# Fitting a nanobody to a Fido domain

A tryptophan on one of the target's helices marks this site, which it shares with hydrophobic loop residues and several charged side chains. The target is a Fido domain-containing protein from Chloroflexota.

Target sequence: MEDPGKEIVYPTIEQICEVNRRMIEEFGGLFIPPNNLLNLDALEYVLDAIQFSLYRITIYPTLKEKAAALAHHIISRHVFNDGNKRTATHIAWEFLRANGIGVFLDESIVELTVAVAKKEATQEDLLQWLHQHQTS

Starting nanobody: QVQLQESGGGLVQAGGSLRLSCAASGSDFTFQSMGWYRQAPGKQRELVAHSERDGSTNYADSVKGRFTISRDNAKNTVYLQMNSLKPEDTAVYYCNAVEFSPRRPPRFYWGQGTQVTVSS

Here is the predicted structure of the unmutated complex.
Amino acid sequence: MEDPGKEIVYPTIEQICEVNRRMIEEFGGLFIPPNNLLNLDALEYVLDAIQFSLYRITIYPTLKEKAAALAHHIISRHVFNDGNKRTATHIAWEFLRANGIGVFLDESIVELTVAVAKKEATQEDLLQWLHQHQTS
Amino acid sequence: QVQLQESGGGLVQAGGSLRLSCAASGSDFTFQSMGWYRQAPGKQRELVAHSERDGSTNYADSVKGRFTISRDNAKNTVYLQMNSLKPEDTAVYYCNAVEFSPRRPPRFYWGQGTQVTVSS
Repeated sequence: MEDPGKEIVYPTIEQICEVNRRMIEEFGGLFIPPNNLLNLDALEYVLDAIQFSLYRITIYPTLKEKAAALAHHIISRHVFNDGNKRTATHIAWEFLRANGIGVFLDESIVELTVAVAKKEATQEDLLQWLHQHQTS
Repeated sequence: QVQLQESGGGLVQAGGSLRLSCAASGSDFTFQSMGWYRQAPGKQRELVAHSERDGSTNYADSVKGRFTISRDNAKNTVYLQMNSLKPEDTAVYYCNAVEFSPRRPPRFYWGQGTQVTVSS
């Protein structure tokens, strides 16, 4: 259950880039300095969108919706030169944990993120996966 | 190399109890998640329970109130106490562990399974 009395902790661009760097360093892949970004605009957009509120209307009102949007955009907009699936998984998990929601991981996240990269799965599929994998 | 070894399976009458254990060897870290899945003949493998590093747990609805998961992080061992067993709990039970941390993307490990058979 979300804590409505607490301010949401959002990741910064620097934190997301550091996660990507670690994923490449540990498991390989293409890294182009300084921070492996291919599409900074897409990353800036989703970070703004998950924090957006106008006249008390929020585009992504729940923490899980925000996490699904983050993960989906990192993968589908090809934010990094490499490691987008690994980065997206880690960022979504860390964001939810930092805001009080635990999520357990099984192999279905690997299949799902591959499907997102192929445009065969959607942001809503990621959200449903998060609902099903939230710890009690 | 990480290896998971289950123990504690067997034949038990309905209403009885069993305690499954799974010890991990070949790791120098605490797993983010350790847990149990089961697969009955002709059915898909299903989640039974997970225990996370921070102590949180998750249970399948079909076992809530009857099964209790616990873990000993120092021994890299997870346990499943199964009470009030029913014939529909008959399955091969598989230990699962998830390696995941700020430095490590998820990797998944499986045991070979242990048979649990519940007779009436």

That tryptophan, W93, meets the nanobody's CDR1 and CDR3 loops. CDR2 lies against target F104, while CDR3 also reaches target R22, E26 and F27. Numbering is sequential along each chain, not by an antibody scheme. All structures and outcomes are computed, and none has been checked by experiment.

## 1. What does E52I/S101T do?

The modelled interface deteriorates, so the starting nanobody remains the current lead. In CDR2, E52 rests against target F104 and T135, while CDR3's S101 grazes target H90. The variant cannot be placed reliably, and neither substitution can be blamed alone.

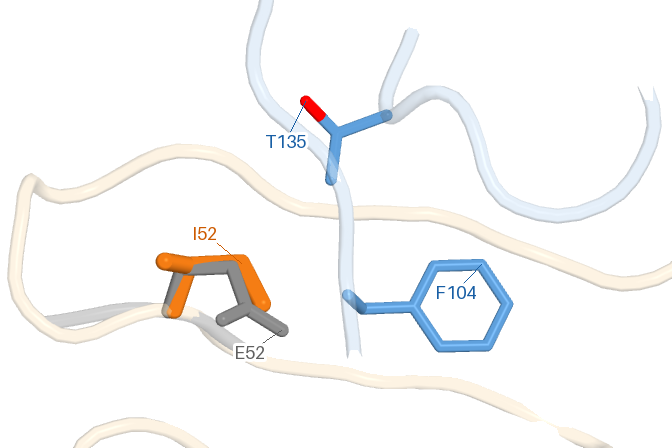
E52I overlaid on the earlier pose, with the old side chain gray, the new one orange, and target F104 and T135 blue. Each close-up shows one of several predicted models, with close polar atoms joined by dashes; a bond that most other predictions lack is treated as absent in the text.

## 2. How does F100V/P102S fare in CDR3?

It ranks better and becomes the current lead. Valine keeps phenylalanine's packing against target W93 and L105 but gives up H90. Serine now meets H90, while proline's backbone hydrogen bond to target R22 disappears, as does some packing elsewhere. A smaller hydrophobe and a freer backbone may let the loop resettle, though their effects cannot be separated.

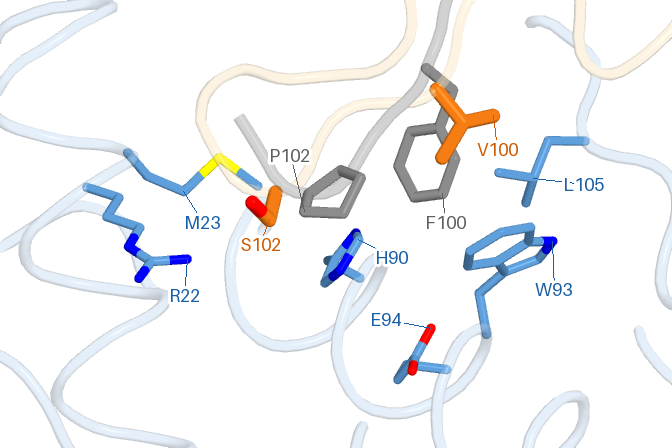
F100V/P102S with target R22, H90, W93 and L105.

## 3. What follows from P106N?

It is predicted to destabilize the complex greatly and is dropped. This CDR3 proline lies against target L105, whereas the asparagine variant has no dependable pose. The ring probably supplies both a nonpolar surface for the leucine and a constraint on the loop.

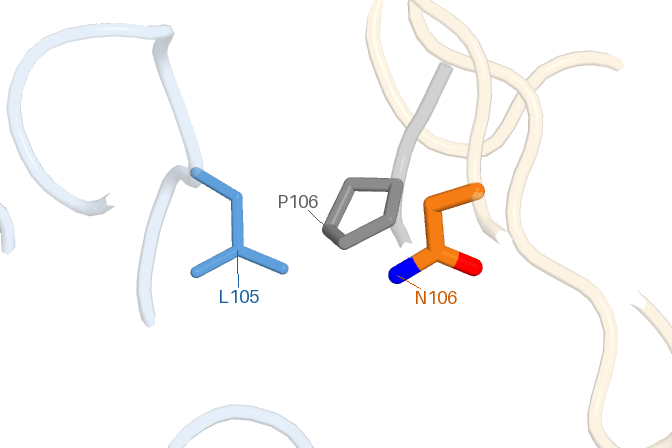
P106N superimposed on the earlier pose beside target L105.

## 4. What happens with P105Y?

The design ranks far worse than the current lead. Binder P105, in CDR3, nestles against target F27 and R86. Tyrosine's contacts are uncertain, but its large ring may not fit there.

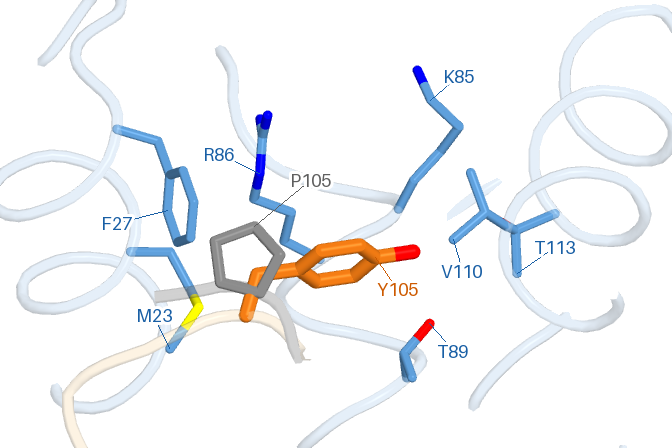
P105Y among target residues including M23, F27 and R86.

## 5. What about S56Y/R104N?

The modelled interface deteriorates sharply, and both are discarded. CDR2's S56 skims target T135 and S136, and CDR3's R104 leans on target F27. With no trustworthy pose, added bulk at the first position and lost packing at the second are both plausible causes.

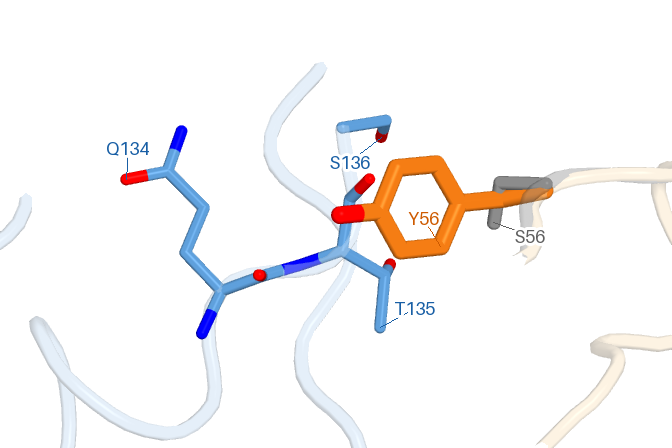
S56Y overlaid on the earlier pose near target Q134, T135 and S136.

## 6. How does V98I/V100L compare?

It ranks far worse and is not kept. In CDR3, V98 lightly touches target F104 and L105, while V100 sits against target W93 and L105. Both side chains grow, and the binding geometry becomes uncertain. Size at position 100 is an incomplete explanation, since the larger phenylalanine fits in the starting design.

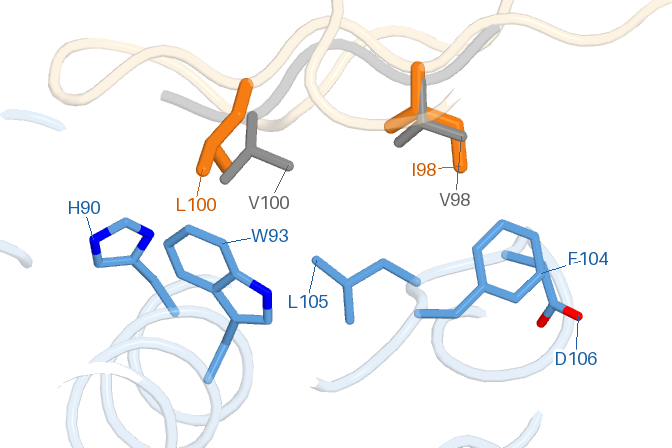
V98I/V100L laid over the earlier pose with target W93, F104 and L105.

## 7. What is the effect of P105G?

The modelled interface improves greatly, making this the current lead. Glycine trades proline's packing against target F27 and R86 for a backbone hydrogen bond to target E26.

Binder S102 gains a backbone hydrogen bond to target R22, and binder R107 bonds to the backbone of E26. Flexibility may permit these bonds, which seem to outweigh some lost packing and the approach of binder E99 to the similarly charged E26.

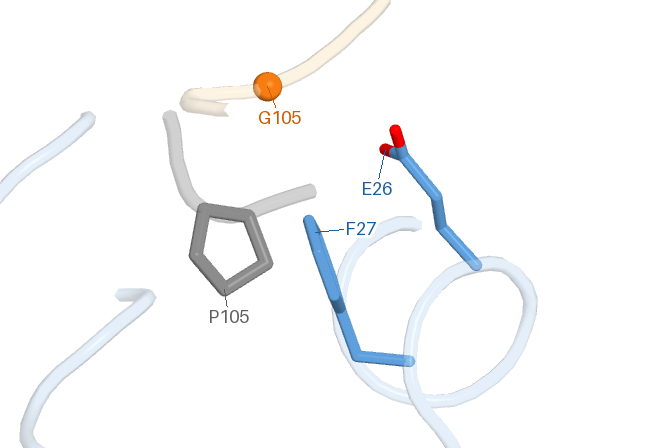
P105G beside target E26 and F27, with the old binder overlaid on the new pose.

## 8. What does H50F change in CDR2?

It is predicted to destabilize the complex severely, so histidine stays. Binder H50 lies against target F104, and phenylalanine yields no credible pose. An aromatic ring alone seems insufficient, and histidine's polarity or smaller size may matter.

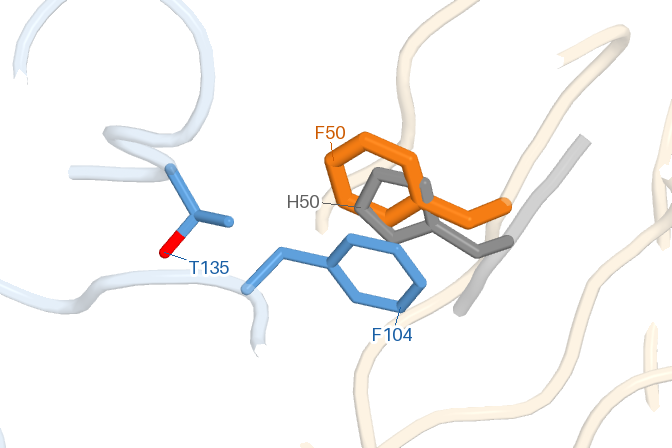
H50F with target F104 and T135.

## 9. How does Q32V fare in CDR1?

This design ranks far worse and is set aside. Binder Q32 rests on target W93. The variant's placement is unresolved, but short, branched valine may fail to reach the ring as glutamine does.

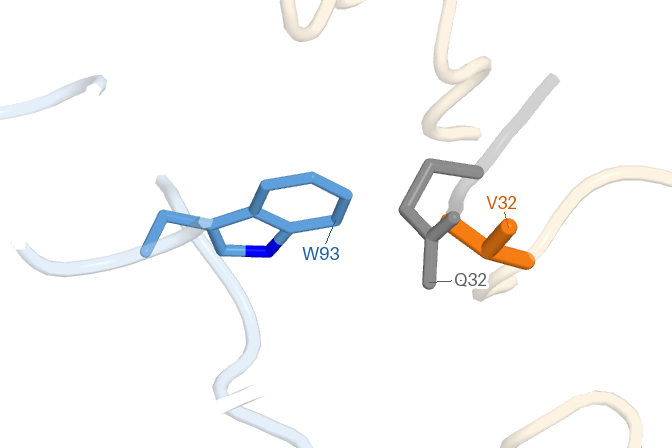
Q32V beside target W93.

## 10. What comes of S101I in CDR3?

The modelled interface deteriorates badly, and serine is retained. Binder S101 makes a backbone hydrogen bond to target H90, while the isoleucine variant lacks a reliable pose. A branched side chain may disturb the loop, which would also fit the earlier design containing S101T.

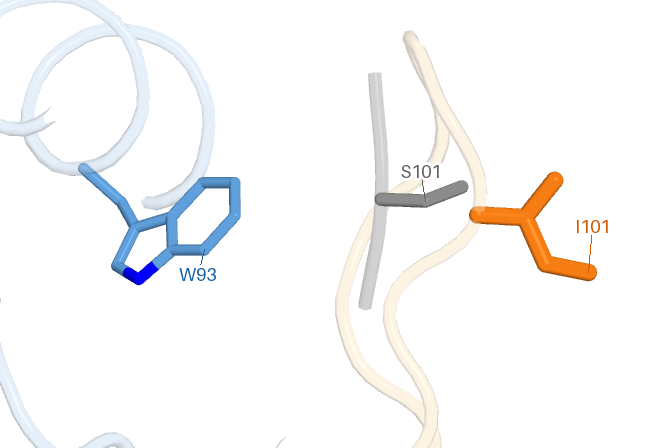
S101I near target W93.

## 11. What does the charge reversal E99R do?

It is predicted to stabilize the complex and joins the current lead. CDR3's E99 sits near target E26, another negative charge. Arginine makes no consistent target contact, and binder F108 loses packing against target L105, so relief of repulsion is the likely benefit.

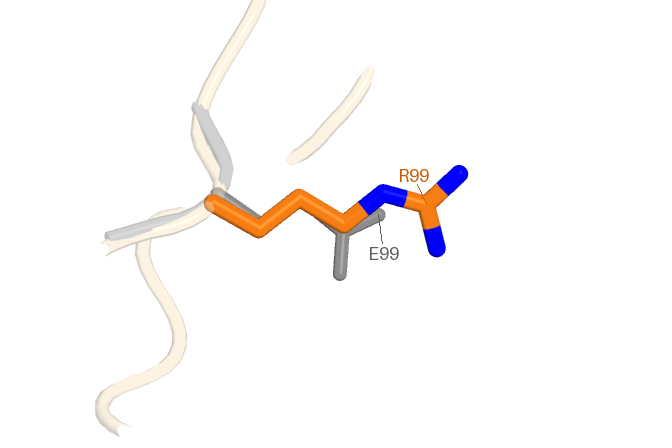
E99R, with no target residue close enough to draw.

## 12. Where does S102R rank?

It ranks far worse, leaving the current lead unchanged. CDR3's S102 now only brushes target H90, W93, E94 and R97. Arginine adds a backbone hydrogen bond to H90 and a salt bridge to E94, but brings its positive charge near R97. Repulsion or crowding may outweigh the new bonds.

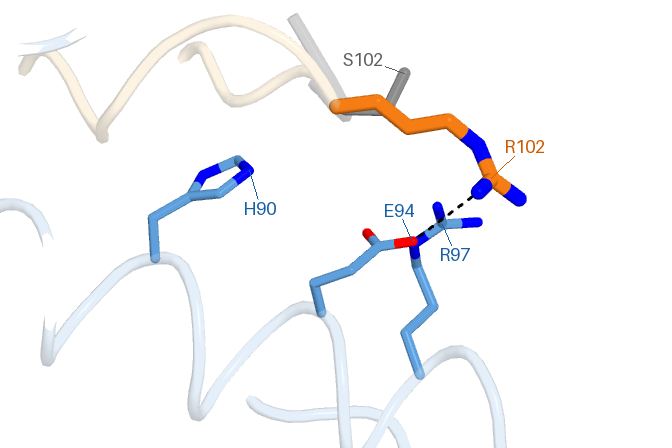
S102R with target H90, E94 and R97.

## 13. What happens with R53P in CDR2?

The modelled interface deteriorates steeply, and the substitution is dropped. Binder R53 has no persistent target partner and the variant has no clear pose, so contacts do not explain this. Proline might distort the loop that carries binder H50 and E52.

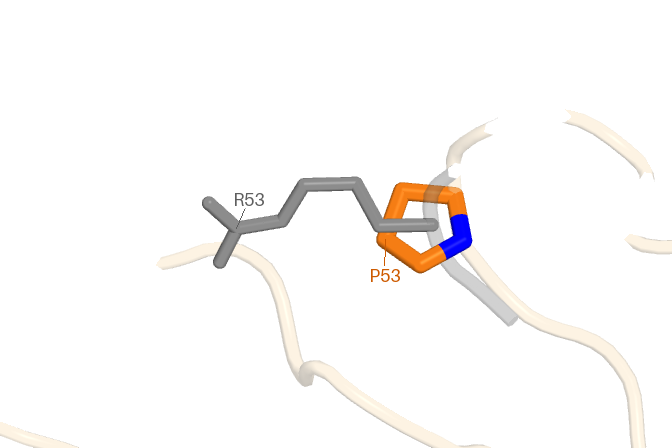
R53P overlaid on the earlier pose, with no target residue near enough to show.

## 14. How does R103D/G105P fare in CDR3?

The pair ranks better and becomes the current lead. Binder R103 presses against target R22 despite their shared positive charge, whereas aspartate only grazes it. The restored proline replaces glycine's backbone hydrogen bond with packing against target M23, E26 and F27.

Binder R99 gains a salt bridge to target E26, and binder S102 gains hydrogen bonds to target E94 and R97. Backbone hydrogen bonds linking binder R104 to target H90 and binder R107 to E26 are lost. Proline may suit the loop better once the charge conflicts are gone, but neither substitution is tested alone in this setting.

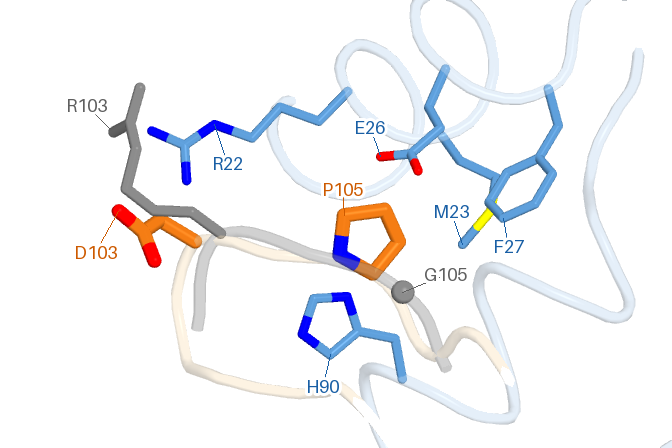
R103D/G105P with target R22, M23, E26, F27 and H90.

## 15. What does R107N/F108R do in CDR3?

It is predicted to destabilize the complex strongly and is not carried forward. Binder R107 forms a salt bridge with target E26 and lies against F27, while binder F108 covers target L105, D106 and E107. The variant cannot be positioned with confidence, and losing either the salt bridge or the aromatic packing could be responsible.

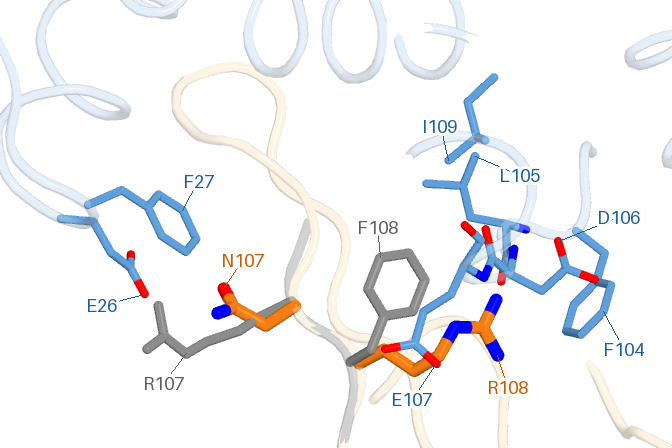
R107N/F108R superimposed on the earlier pose with target E26, F27, L105, D106 and E107.

## Which design ranks highest?

Design 14 does, ranking far better than the start with a confidently predicted interface. It carries E99R/F100V/P102S/R103D, with binder position 105 back to proline.

Final nanobody: QVQLQESGGGLVQAGGSLRLSCAASGSDFTFQSMGWYRQAPGKQRELVAHSERDGSTNYADSVKGRFTISRDNAKNTVYLQMNSLKPEDTAVYYCNAVRVSSDRPPRFYWGQGTQVTVSS

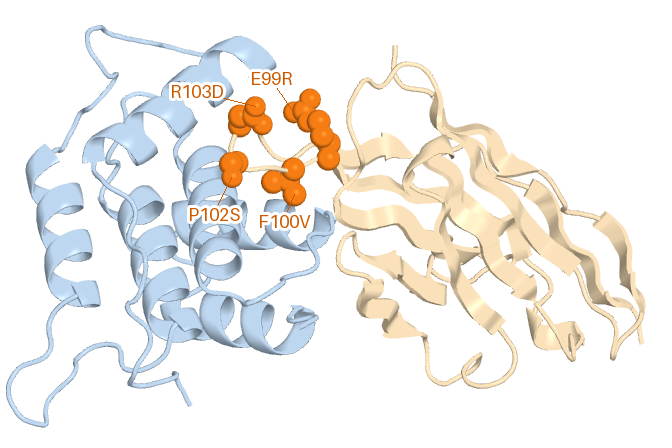
The whole final complex, with the target pale blue, the binder pale orange and the side chains that differ from the start as orange spheres.

## What does this target want from a binder?

The predictions favor closely fitted packing on the target's hydrophobic residues. Target W93 takes glutamine at binder position 32 and a compact hydrophobe, valine, at 100. Target F104 meets binder S33, H50 and E52, while target L105 meets the nonpolar binder residues V100, P106 and F108. Beside target F27, binder position 105 suits proline or glycine, apparently depending on its neighbors.

They also favor complementary charges and hydrogen bonds. Binder R99 and R107 pair with target E26, the small polar binder S102 bridges target E94 and R97, and framework W110 bonds to target E107.

The modelled outcomes argue against negative charge near target E26 and positive charge near target R97 and probably R22. On the binder, they discourage branched side chains at 32 and 101, phenylalanine at 50, proline at 53, tyrosine at 105 and asparagine at 106.